Substitutions in a minibinder against a PemK/MazF family toxin

The target is a type II toxin-antitoxin system PemK/MazF family toxin from an Actinomycetes bacterium.

Target sequence: MKLIKRGEIWIIRGHGYGSKPRPGIVIQNDDIQIESVTVVPLTTDRGEVESTRIPLLVRGPEISRLSFAMVDKVMPIRRIDFGPRVDVVDEKLLREIERALAGHLDLHRDAA

Starting binder sequence: SDEEGLEAMKKLAEDSGSEKALKLYEDAKKSIKEEIKLDKEEAKKSGKLPPKSHRRAIFETMLNQIKSVIEEEEEEEKQ

All structures are computed, and the effect of each sequence change is inferred from these predictions rather than measured.

Trial 1 changes Ser31 to Ala and Ala57 to Lys in the starting binder and is expected to enhance affinity. Position 31, in helix 2, only grazes target Leu57 and Leu66 with either side chain. In helix 3, Lys57 keeps the alanine's contact with target Pro55 and adds a salt bridge to target Glu96. This charge pair is a plausible source of the gain, although the two substitutions are not tested separately. The variant becomes the reference, the design on which further substitutions are made and against which they are judged.

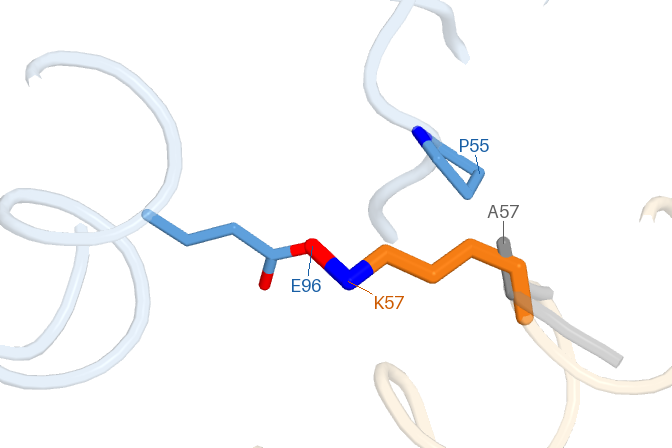
Binder Ala57 to Lys beside target Pro55 and Glu96, with the old side chain in gray, the new one in orange and target residues in blue. Throughout, dashed lines are the polar contacts of just the one model drawn; the text follows the consensus of the predictions, so the two can differ.

Trial 2 changes binder Leu24 to Arg and Glu71 to Leu, and the modelled interaction gets much weaker. Leu24 rests against target Leu57, whereas the arginine pairs with target Asp87. Position 71 makes no consistent contact in either form. Nearby, binder Lys23 and Asp27 lose their hydrogen bonds to the backbone of target Glu62 and Ser64, and Asp27 leaves target Ile63. The new salt bridge appears to be poor compensation for these losses, and the reference is unchanged.

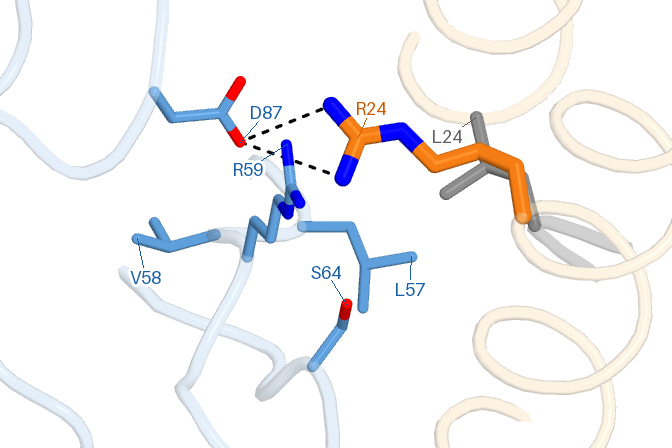
Binder Leu24 to Arg, with target Leu57, Arg59, Ser64 and Asp87.

In trial 3, binder Leu38 to Met, His54 to Thr and Lys57 to Leu are together predicted to weaken binding. Met38 gives up the leucine's contact with target Arg46, while position 54 shifts from target Phe68 to that arginine. The new leucine at 57 still meets target Pro55 but has no charge to pair with Glu96. The result fits a useful role for that salt bridge, though all three changes may contribute. None is kept.

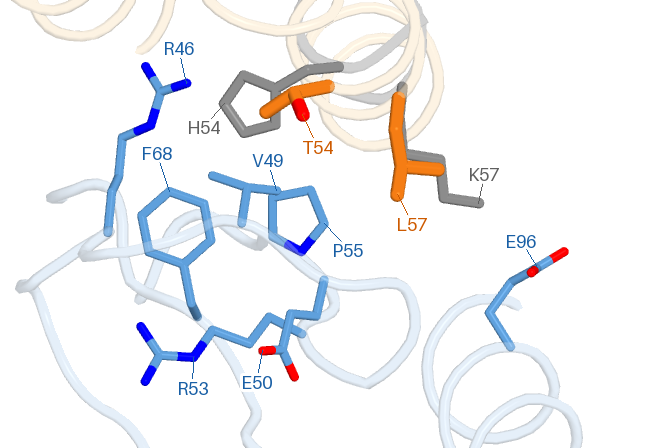
Binder His54 to Thr and Lys57 to Leu, with target Arg46, Pro55, Phe68 and Glu96.

Trial 4 combines binder Leu12 to Ile, Ile32 to Tyr and Ser68 to Ala, and the modelled interaction gets stronger. Positions 12 and 32 have no regular contact with the target before or after. Ala68 stays against target Asp90 without the serine's hydrogen bond, and binder Met62 loses its contact with target Leu66. These contacts do not explain the gain. Alanine favors a helix more than serine does, so an effect on the binder's own fold is possible. All three substitutions enter the reference.

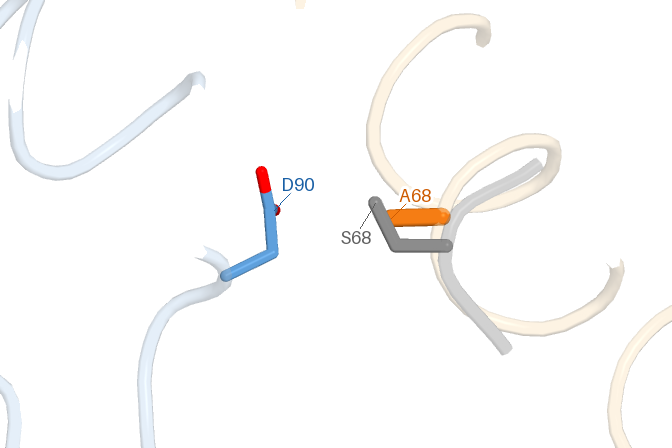
Binder Ser68 to Ala beside target Asp90.

Trial 5 changes binder Leu24 to Glu and Ala31 to His and is predicted to be highly damaging. In the reference, Leu24 lies against target Leu57, and Ala31 sits just within reach of target Leu57 and Leu66. The variant cannot be placed reliably on the target, so its contacts are unknown. A carboxylate and a bulky polar ring may both be poor partners for this hydrophobic patch. The reference stands.

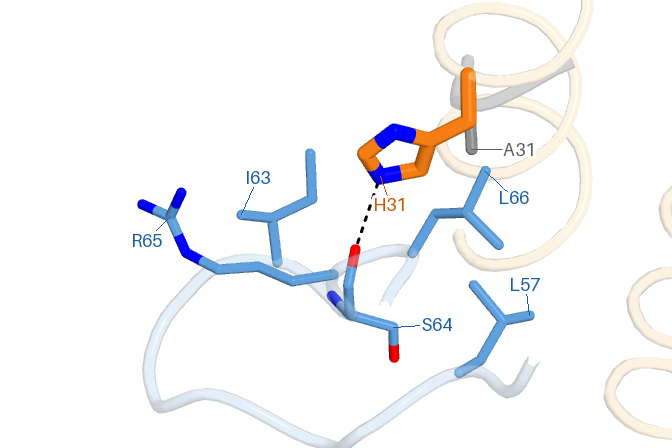
Binder Ala31 to His, with target Leu57, Ile63, Ser64 and Leu66.

Trial 6, with binder Ala28 to Lys and Lys30 to Asn, is expected to reduce affinity sharply. Beforehand, Ala28 lightly touches target Leu57 and Lys30 lies along target Ile63. Afterwards, the binder's placement is uncertain. A long, charged side chain at 28 may be hard to accommodate near the leucine, and asparagine may be too short to replace Lys30. Neither substitution is carried forward.

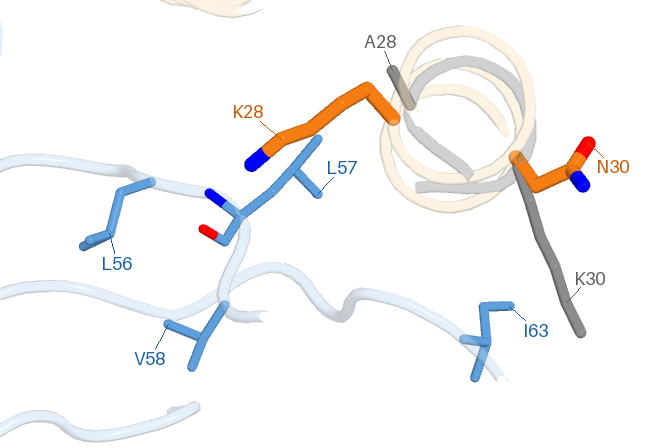
Binder Ala28 to Lys and Lys30 to Asn, superimposed on the reference pose, with target Leu57 and Ile63.

Trial 7 changes binder Leu38 to Ser and Gln65 to Val and is predicted to weaken binding greatly. Leu38 originally contacts target Arg46, while Gln65 fits against target Leu56, Leu57 and Leu93 and hydrogen bonds to the Leu57 backbone. No dependable complex emerges for the variant. A valine side chain cannot form that bond, and serine offers less packing surface than leucine, so either change could be responsible. Both are discarded.

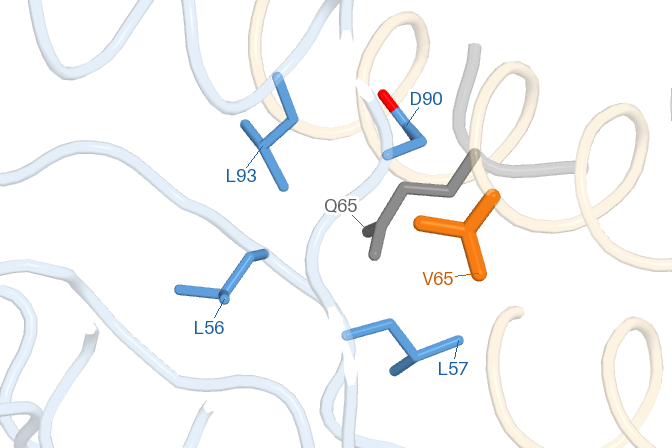
Binder Gln65 to Val, with target Leu56, Leu57, Asp90 and Leu93.

With binder Asp39 to Arg and Ile58 to Thr in trial 8, the modelled interaction gets far weaker. Asp39 forms a salt bridge with target Arg46, which the like-charged Arg39 only brushes. The smaller, more polar Thr58 keeps the isoleucine's contacts with target Pro55 and Leu66 but loses Phe68. Binder Glu35 and His54 gain packing against target Arg46 and Glu50, respectively, and binder Asn64 gains a hydrogen bond to target Lys92. These additions apparently fail to offset the losses, and the reference is retained.

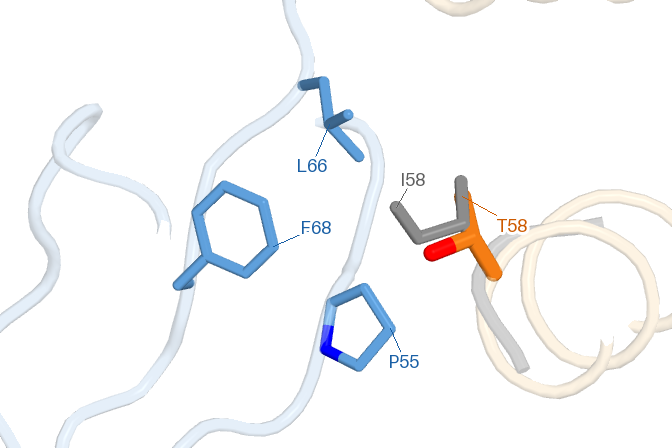
Binder Ile58 to Thr, with target Pro55, Leu66 and Phe68.

Trial 9 changes binder Asn64 to Gln and Ala68 to Asn and is expected to reduce affinity. Asn64 sits against target Lys92, which the longer glutamine hardly contacts. Asn68 remains against target Asp90 and adds a hydrogen bond to it. As in trial 4, the design with alanine at 68 fares better, suggesting that this bond is worth little, although other positions change in both trials. The variant is set aside.

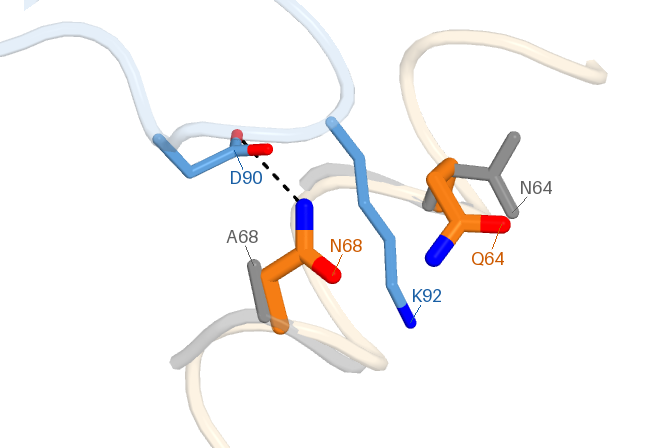
Binder Asn64 to Gln and Ala68 to Asn, with target Asp90 and Lys92.

In trial 10, binder Asp27 to Glu and Lys57 to Ala are predicted to be strongly damaging. Asp27 contacts target Ile63 and Ser64 and hydrogen bonds to the Ser64 backbone. The longer glutamate bonds to the serine's side chain instead and leaves Ile63, while binder Lys23 loses its bond to target Glu62. Ala57 scarcely reaches target Pro55 and cannot pair with Glu96. Losses on both helices probably contribute, and neither substitution is kept.

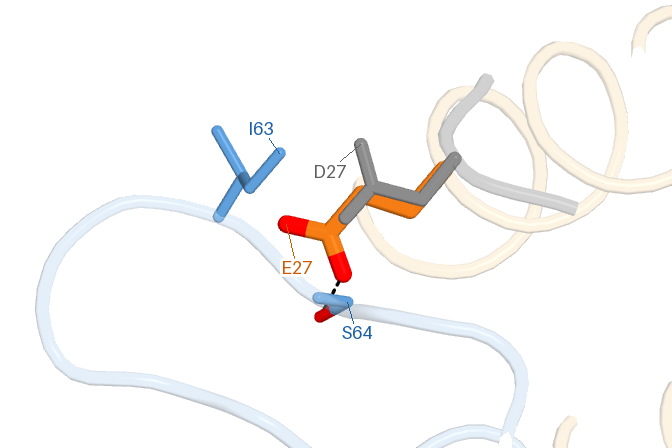
Binder Asp27 to Glu beside target Ile63 and Ser64.

Trial 11 changes binder Glu42 to Lys, Gln65 to Asn and Val69 to Ser, and is expected to reduce affinity substantially. Of the original residues, only Gln65 consistently contacts the target, and the variant has no reliable bound arrangement. Asparagine retains the amide but is one carbon shorter, perhaps too short to reach the backbone of target Leu57. Together with trial 7, this suggests that both length and hydrogen bonding matter at 65, though neither trial isolates the position. The reference is unchanged.

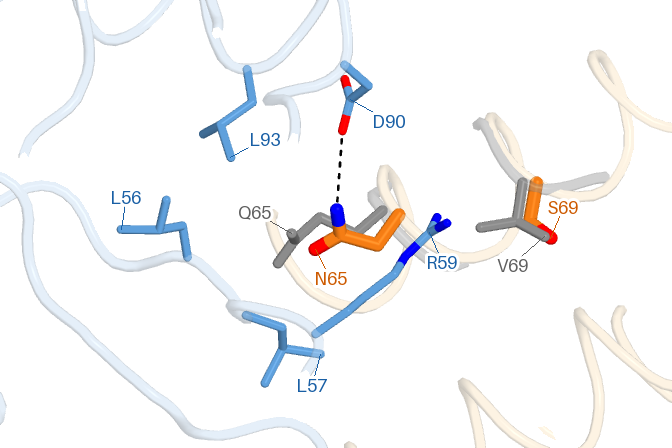
Binder Gln65 to Asn and Val69 to Ser, with target Leu56, Leu57, Arg59, Asp90 and Leu93.

Trial 12 combines binder Ala31 to Gly, Leu38 to Gln and Glu42 to Gln, and the modelled interaction gets much weaker. Gln38 keeps the leucine's contact with target Arg46, and both glutamines add hydrogen bonds to it. Gly31 still grazes target Leu66 but loses a marginal contact with target Leu57. These contacts do not account for so large a decline. Glycine may destabilize helix 2, and removing Glu42 takes a negative charge from the vicinity of the arginine. The variant is dropped.

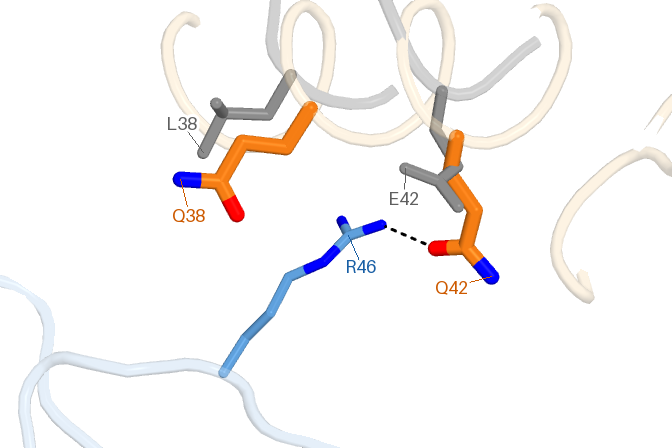
Binder Leu38 to Gln and Glu42 to Gln beside target Arg46.

In trial 13, binder Leu24 to Met, Asp27 to Asn and Met62 to Leu are predicted to weaken binding markedly. Positions 24 and 62 both stay on target Leu57 and add target Arg59 and Leu66, respectively. Binder Ala31 also settles against target Leu66, and binder Glu34 and Glu72 form salt bridges with target Arg65 and Arg59. However, the neutral Asn27 loses the aspartate's hold on target Ile63 and Ser64 and only skims Leu57, and the bond from binder Lys23 to target Glu62 disappears. These losses seem to outweigh the added contacts, and the reference stands.

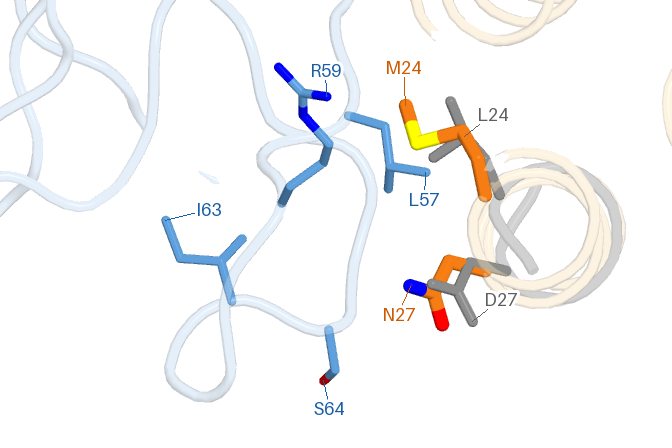
Binder Asp27 to Asn and Leu24 to Met, with target Leu57, Arg59, Ile63 and Ser64.

Trial 14 changes binder Asp27 to Val, Glu35 to Ala and Thr61 to Ile and is predicted to be severely damaging. Val27 touches target Ser64 but loses the backbone hydrogen bond and the Ile63 contact, and binder Lys23 again releases target Glu62. Ala35 lacks the glutamate's salt bridge to target Arg46 and its contact with Leu66. Ile61 meets target Pro55 and Leu93 as threonine does, so removal of the two acids is the likelier cause. No substitution is retained.

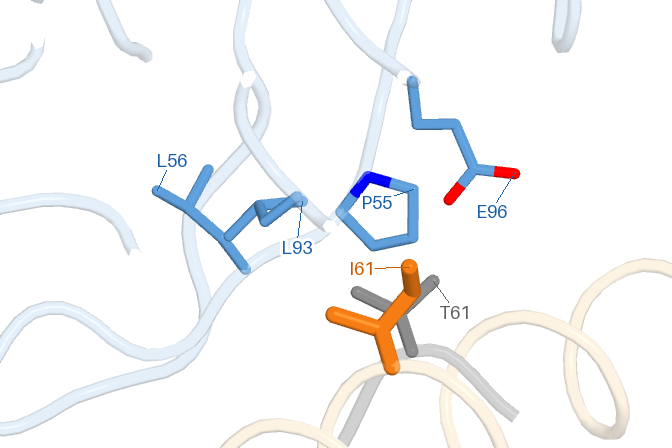
Binder Thr61 to Ile, with target Pro55, Leu56, Leu93 and Glu96.

Trial 15, with binder Asp27 to Glu and Lys57 to Glu, is expected to reduce affinity greatly. Here Glu27 bonds to both the backbone and side chain of target Ser64, yet its Ile63 contact is lost, as is the bond from binder Lys23 to target Glu62. Glu57 stays on target Pro55 but puts a negative charge near Glu96, presumably turning attraction into repulsion. The two effects cannot be separated, and the variant is discarded.

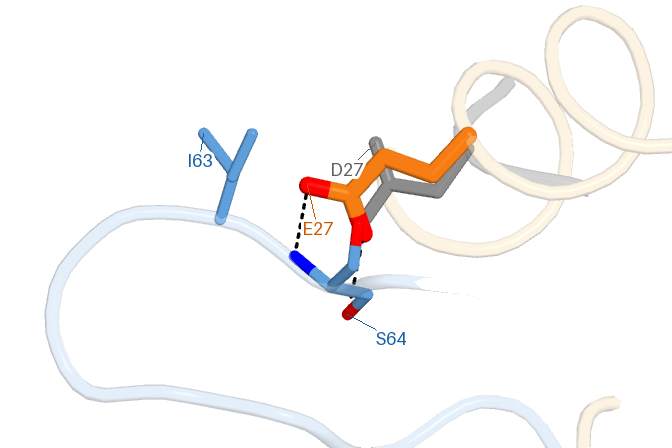
Binder Asp27 to Glu, with target Ile63 and Ser64.

Trial 16 changes binder Glu35 to Gln and Ala68 to Lys, and the modelled interaction gets weaker. Gln35 keeps target Leu66 and adds Phe68 but forfeits the salt bridge to Arg46. Binder Leu38 also leaves that arginine, while binder Pro50 comes against it and binder His54 meets target Glu50. Lys68 contacts target Asp90, as alanine does, without forming a salt bridge. The lost charge pair at 35 may explain the decline, and the reference is kept.

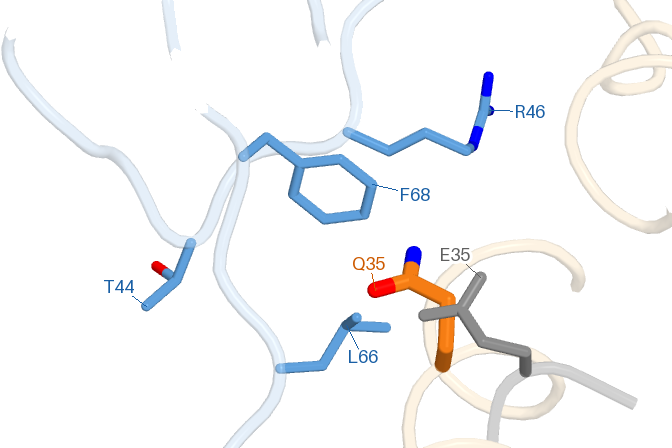
Binder Glu35 to Gln, with target Thr44, Arg46, Leu66 and Phe68.

The best design is the one from trial 4, carrying Leu12 to Ile, Ser31 to Ala, Ile32 to Tyr, Ala57 to Lys and Ser68 to Ala. Its interface is modelled with confidence, and its predicted binding is much stronger than that of the starting design.

Final binder sequence: SDEEGLEAMKKIAEDSGSEKALKLYEDAKKAYKEEIKLDKEEAKKSGKLPPKSHRRKIFETMLNQIKAVIEEEEEEEKQ

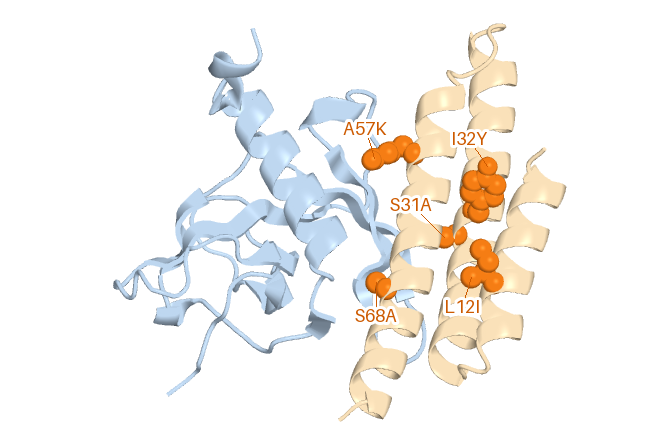
The final complex, with the target in pale blue, the binder in pale orange and side chains that differ from the start as orange spheres.

The predictions favor a binder that combines hydrophobic packing with well-placed polar groups along helices 2 and 3, although each preference is inferred from substitutions made in groups. Binder Leu24 and Met62 cover target Leu57, Ile58 covers target Pro55, Leu66 and Phe68, and Thr61 meets target Pro55 and Leu93. Aspartate at 27 and glutamine at 65 appear to have the length and chemistry needed to bond to the target backbone, with Lys23 adding a further backbone bond. The favored charges are acids at binder positions 35 and 39, which join Leu38 around target Arg46, and lysine at 57, facing target Glu96. Alanine suits binder positions 28, 31 and 68. The predictions disfavor replacing Asp27 or Gln65, placing charge at 24 or 28, putting glycine or histidine at 31, and removing or reversing the charges that face target Arg46 and Glu96, even when new contacts form elsewhere.